# Designing a minibinder against the THUMP domain of methyltransferase K/L

An exposed β-strand poses a two-part chemical problem. Its backbone offers hydrogen bonds that a binder must win away from water, while the surrounding side chains, some greasy and some polar, each need a suitable neighbour. Here the strand belonged to the THUMP domain of ribosomal RNA large subunit methyltransferase K/L from Desulfotalea psychrophila.

Target sequence: TGYRACLWSRFSSRILLKLSQFEVNSEDDLYQNSFTYDWHQHMSWKTTFAIDCTLSADATVGHSQFAALRIKDGIVDRFKEDGDERPSVKTTQPDVRFHIHVSGNEGTLYLDL

Starting 94-residue minibinder: QLPATISITIESEDGYVTIEFTVEFPDGERITIVFIFNENMSEEEVRRGLRRFARIISRIIRRLREKYGDVYITLHADEENEELARLLLELLAQ

All structures and binding changes here came from a prediction model's assessment of each interface, and none was measured.

In the starting model, T32, V34 and I36 on the binder's third strand formed backbone hydrogen bonds with target K18, L16 and R14. The binder's first helix placed R52, F53 and I56 against target I15. Each round was built on and compared with the reference, meaning the best design so far.

## Round 1: I to L at position 33, F to S at 35, F to I at 53

With these substitutions present, the binder's hold was predicted to loosen sharply. The original residues had touched target L113, S13 and I15, respectively, but the variant could not be placed reliably. Losing two aromatic rings may have undermined the packing between strand and helix.

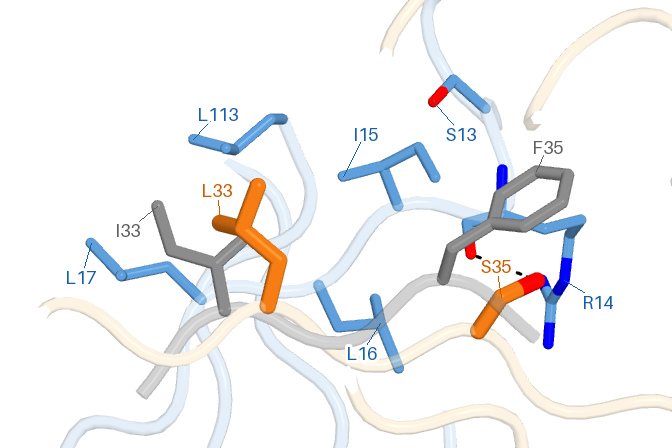
I to L at position 33 and F to S at 35 near target S13, I15 and L113, with old side chains gray, new ones orange and target residues blue. These views use one predicted model apiece and draw its polar contacts as dashes; the discussion ignores those that don't recur across predictions.

## Round 2: F to L at position 35, M to L at 41, V to A at 71

The predicted change in binding was an increase, and this trio became the reference. Binder L35 only grazed target S13 to I15, whereas the phenylalanine had rested on S13. In the binder's loops, L41 kept methionine's contacts with target F11, S12 and S13, and position 71 stayed off the interface. Binder I36 also reached target L16. The leucines may have fitted more comfortably, but no single substitution could be credited.

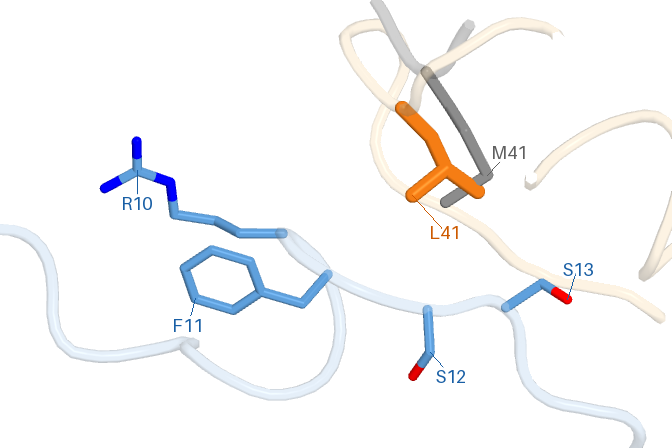
M to L at position 41, with target F11, S12 and S13.

## Round 3: R to H at position 52

Binding-wise, this variant was predicted to be impaired. Histidine still lay against target I15 but lost arginine's hydrogen bond to the backbone of target L113, probably for lack of reach. Binder I36 and L41 also lost contact with target L16 and S13, respectively.

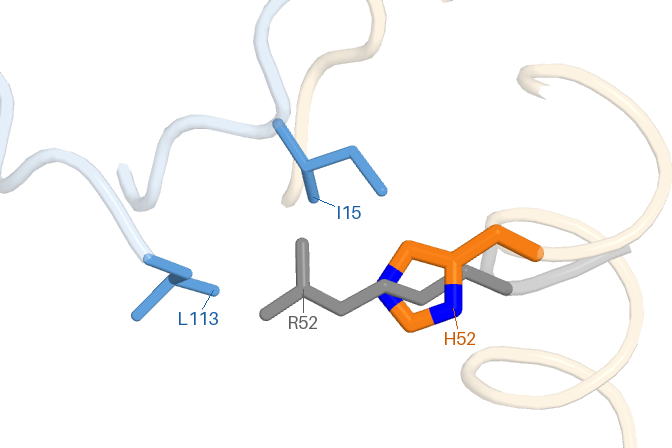
R to H at position 52, with target I15 and L113.

## Round 4: T to F at position 32

With phenylalanine here, the modelled hold loosened. The backbone bond and packing with target K18 both survived, and binder I33 and L35 gained contacts while I36 lost one. The ring may have been awkward at this end of the strand, though the contacts gave no clear cause.

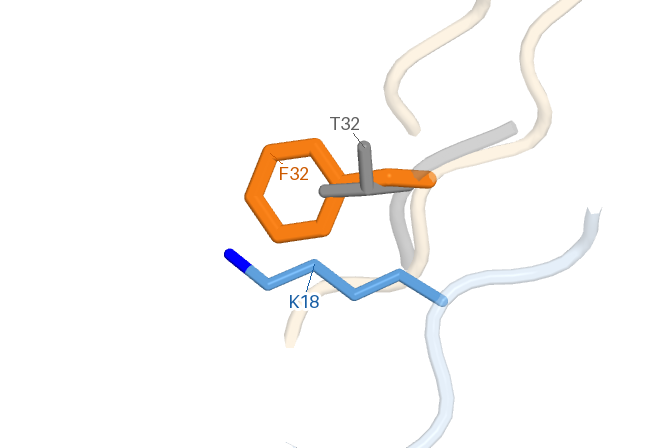
T to F at position 32, with target K18.

## Round 5: T to E at position 32

The computed change in binding was essentially nil, so the reference stood. Glutamate kept threonine's contacts and added a salt bridge to target K18. Exposed charge pairs often barely repay the water they displace. Neighbouring contacts shifted just as with phenylalanine, so those shifts could not explain the previous loss.

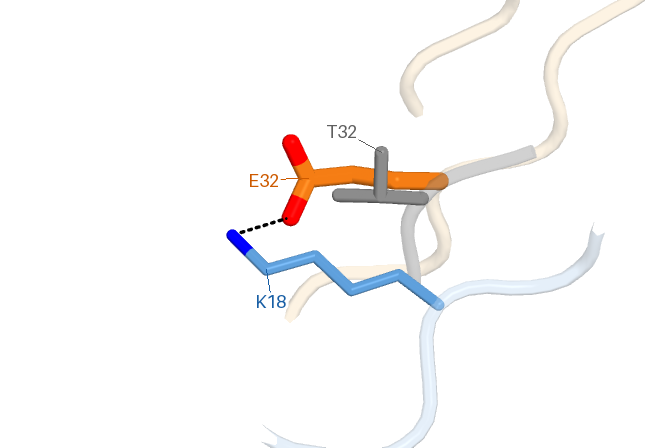
T to E at position 32, with target K18.

## Round 6: R to L at position 52

For binding, the leucine variant was predicted to be worse. Like histidine, it kept target I15 but lost the bond to target L113, along with the same neighbouring contacts. Hydrophobic packing alone apparently could not replace arginine's polar tip.

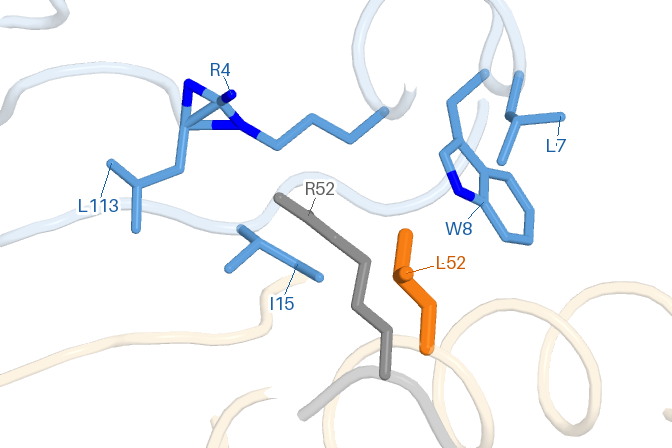
R to L at position 52, with target W8, I15 and L113.

## Round 7: I to V at position 36

With valine in place, the hold was expected to tighten, and the substitution was kept. Valine preserved the backbone bond and packing with target R14 but no longer reached L16, while binder L35 settled against target I15. A smaller side chain that still favours a strand may have let the two proteins sit together more easily.

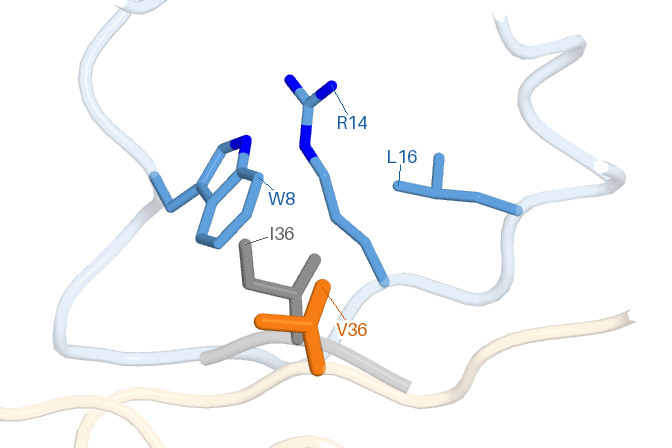
I to V at position 36, with target W8, R14 and L16.

## Round 8: L to M at position 89

Predicted binding increased, and M89 joined the reference. Neither residue at this position on the binder's second helix touched the target consistently, and binder L35 lost its packing against target I15. The contacts did not account for the gain.

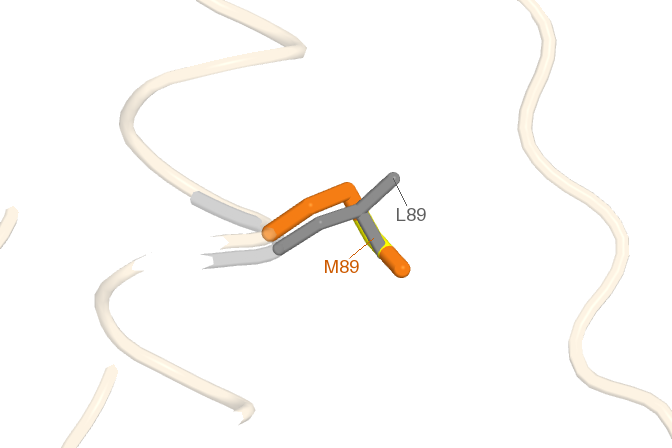
L to M at position 89, with no target residue close enough to draw.

## Round 9: F to N at position 37, L to D at 41, R to K at 52

In predicted binding, this variant was badly impaired. Binder N37 traded packing on target S13 for a hydrogen bond, and D41 kept only S12 of leucine's three partners. Binder V36 and N38 lost their packing on target R14 and R10. Since K52 retained both of arginine's interactions, the loss of hydrophobic cover over target F11 to S13 seemed the likelier cause.

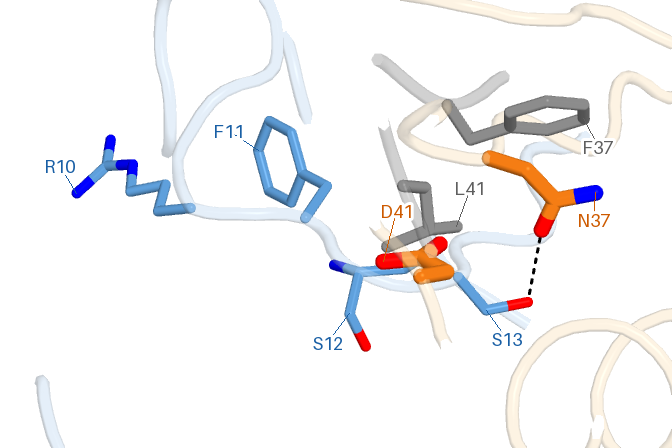
L to D at position 41 and F to N at 37, with target F11, S12 and S13.

## Round 10: V to Q at position 34, L to Y at 35

Given this pair, the modelled hold weakened greatly. Binder Q34 kept the backbone bond to target L16, and Y35 pressed against target I15, which leucine had only brushed. However, binder Y16 and V36 came away from target W8, and V36 also stopped packing on R14. Glutamine's weaker strand preference or tyrosine's bulk could have disturbed the fit.

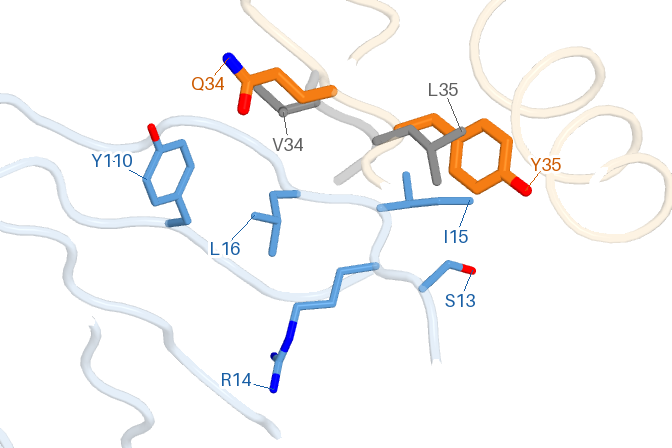
V to Q at position 34 and L to Y at 35, with target I15 and L16.

## Round 11: Y to H at position 16, E to K at 45, R to Q at 52

The predicted change was a large decrease in binding. On the binder's second strand, H16 still touched target W8. On its first helix, K45 gained a hydrogen bond to the backbone of target F11, which glutamate had only skimmed. Binder Q52 kept target I15 but lost the L113 bond, a plausible contributor, although the charge reversal at 45 may also have mattered.

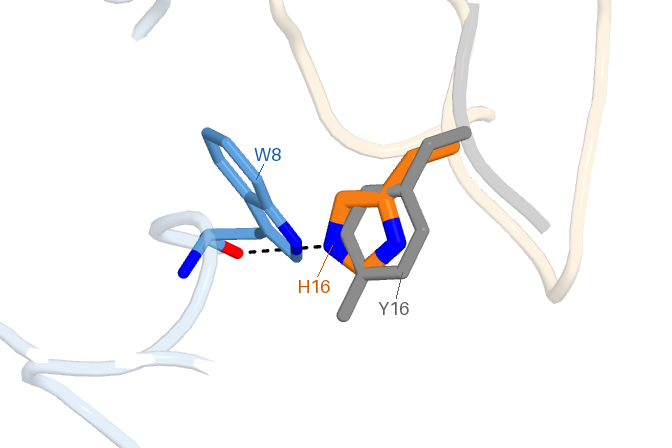
Y to H at position 16, with target W8.

## Round 12: R to E at position 52

Binding-wise, glutamate was predicted to be far worse. It stayed against target I15, but a carboxylate cannot donate a hydrogen bond as arginine had to target L113, and it would repel a backbone oxygen. The binder's contacts with target W8 and R10 were lost too.

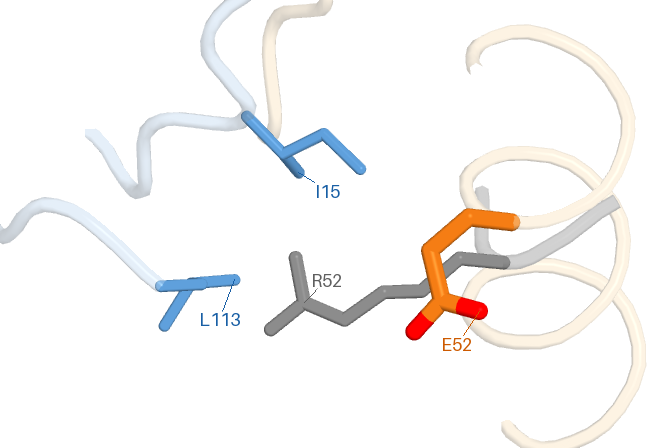
R to E at position 52, with target I15 and L113.

## Round 13: V to Q at position 34, R to I at 52, F to G at 53

With all three present, the expected hold fell steeply, and no dependable bound arrangement emerged. The original residues had bonded to target L16 and L113 and covered I15. Isoleucine has no side-chain donor and glycine tends to destabilise helices, so several supports may have failed together.

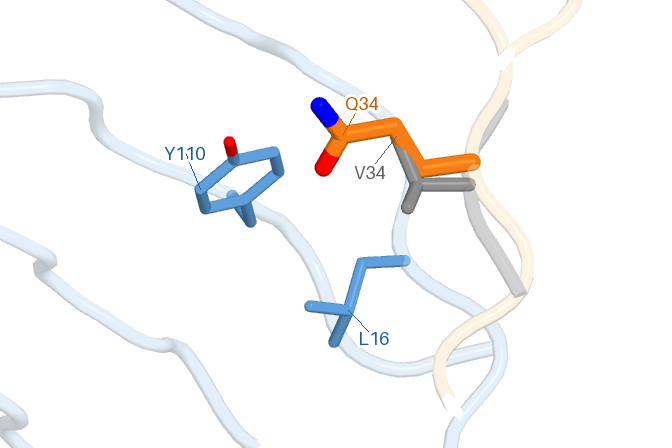
V to Q at position 34, laid onto the earlier design's pose, with target L16 and Y110.

## Round 14: L to A at position 35

Computed binding decreased. Leucine had only lightly touched target S13, R14 and I15, and alanine still skimmed the last two, but binder V36 lost its packing on R14. Leucine may have mattered mainly as support for the strand.

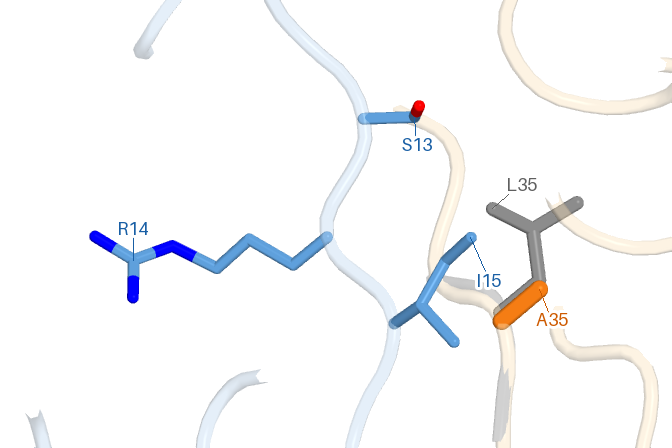
L to A at position 35, with target S13, R14 and I15.

## Round 15: Y to N at position 16, N to Y at 81

For binding, this variant was predicted to be improved, and it became the reference. Binder N16 gave up tyrosine's contact with target W8, and loop position 81 had no lasting target contact before or after. Binder E13 gained a hydrogen bond to target S56, which may have helped, but neither substitution was tested alone.

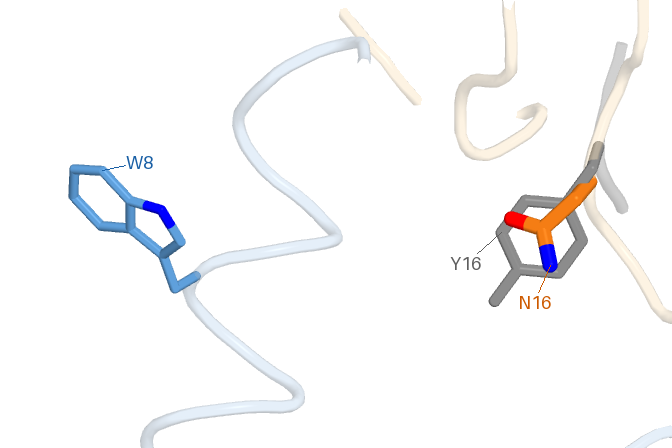
Y to N at position 16, with target W8.

## Round 16: T to I at position 32

With isoleucine here, the predicted hold stayed about the same, and threonine was retained. Both residues are β-branched, and both made the same backbone bond and packing with target K18, suggesting that threonine's hydroxyl was dispensable.

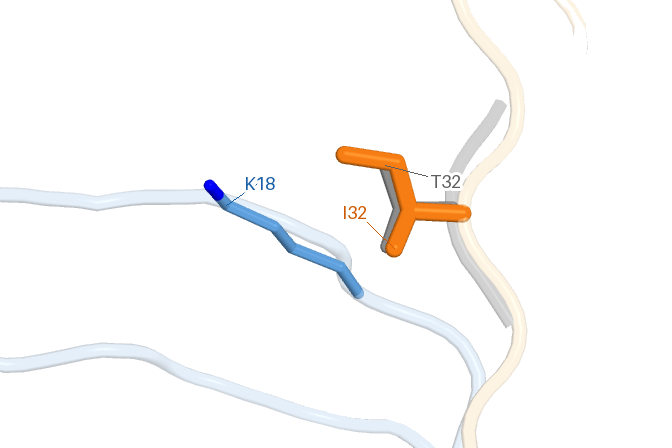
T to I at position 32, with target K18.

## Round 17: I to M at position 33, F to H at 53, I to Y at 56

The modelled change in binding was a large drop, leaving the variant's placement uncertain. Binder I33 had grazed target I15 to L17 and L113, while F53 and I56 had covered I15. More polar rings probably suited that greasy patch poorly, though the three effects could not be separated.

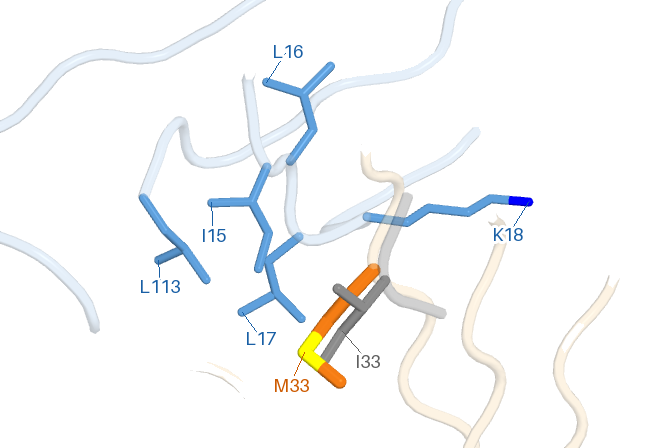
I to M at position 33, with target I15, L17 and L113.

## Round 18: E to L at position 13, F to L at 37, I to M at 56

In binding terms, this variant was predicted to be weaker. On the binder's first strand, L13 lost the hydrogen bond to target S56, and on its third, L37 barely reached target S13. Binder M56 kept target I15 and added L113, apparently too little to compensate.

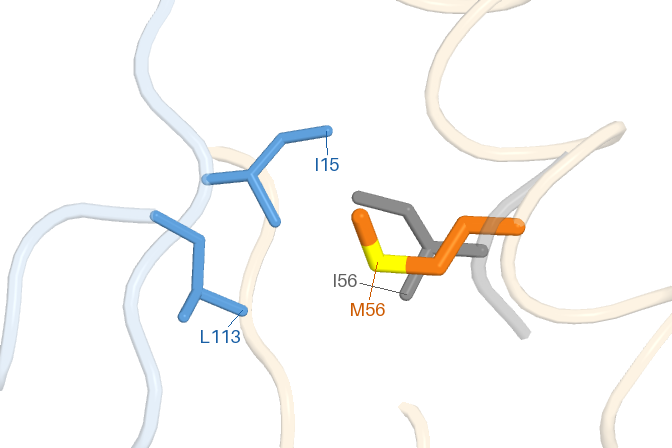
I to M at position 56, with target I15 and L113.

## Round 19: F to V at position 37

With valine here, the hold was predicted to loosen. It only brushed target S13, where phenylalanine had packed, and binder N38 lost target R10. The ring's reach seemed to help seat this end of the strand.

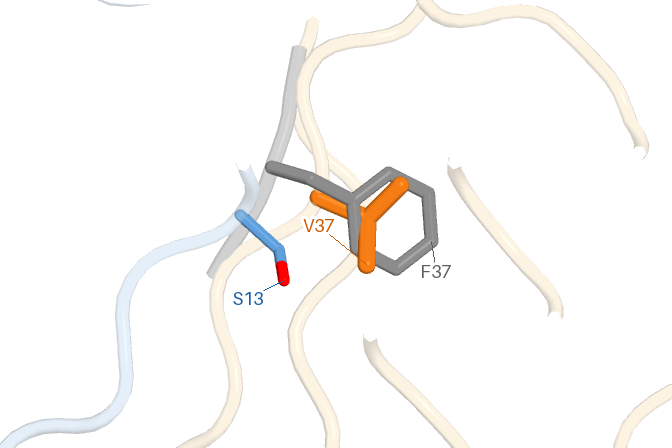
F to V at position 37, with target S13.

## The resulting design

The best design came from round 15 and carried L35, V36, L41, A71 and M89 along with N16 and Y81. Its interface was modelled with confidence, and its predicted binding was far better than the starting design's.

Final sequence: QLPATISITIESEDGNVTIEFTVEFPDGERITIVLVFNENLSEEEVRRGLRRFARIISRIIRRLREKYGDAYITLHADEEYEELARLLMELLAQ

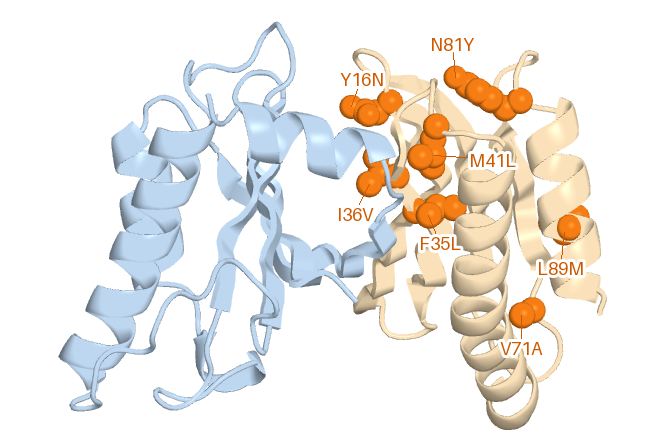
The final complex, with the target pale blue, the binder pale orange and side chains that differ from the start as orange spheres.

## What this target wants

The predictions favored a binder strand pairing through positions 32, 34 and 36 with target K18, L16 and R14. Position 32 accepted threonine, glutamate or isoleucine but disfavored phenylalanine. Valine beat isoleucine at 36, and leucine beat alanine at 35.

Around target I15, they favored binder R52, long enough to pack there and donate a hydrogen bond to the L113 backbone. Histidine, leucine and especially glutamate were substitutions to avoid. Hydrophobic F53 and I56 completed that patch, though they were only ever changed in combinations.

Over target F11 to S13, the predictions favored binder F37 and a hydrophobic residue such as L41, with N38 against target R10. Binder E13 and D14 supplied hydrogen bonds to target S56. Designs that shrank F37 or traded this hydrophobic cover for polar groups were predicted to bind less well, even when they gained a hydrogen bond.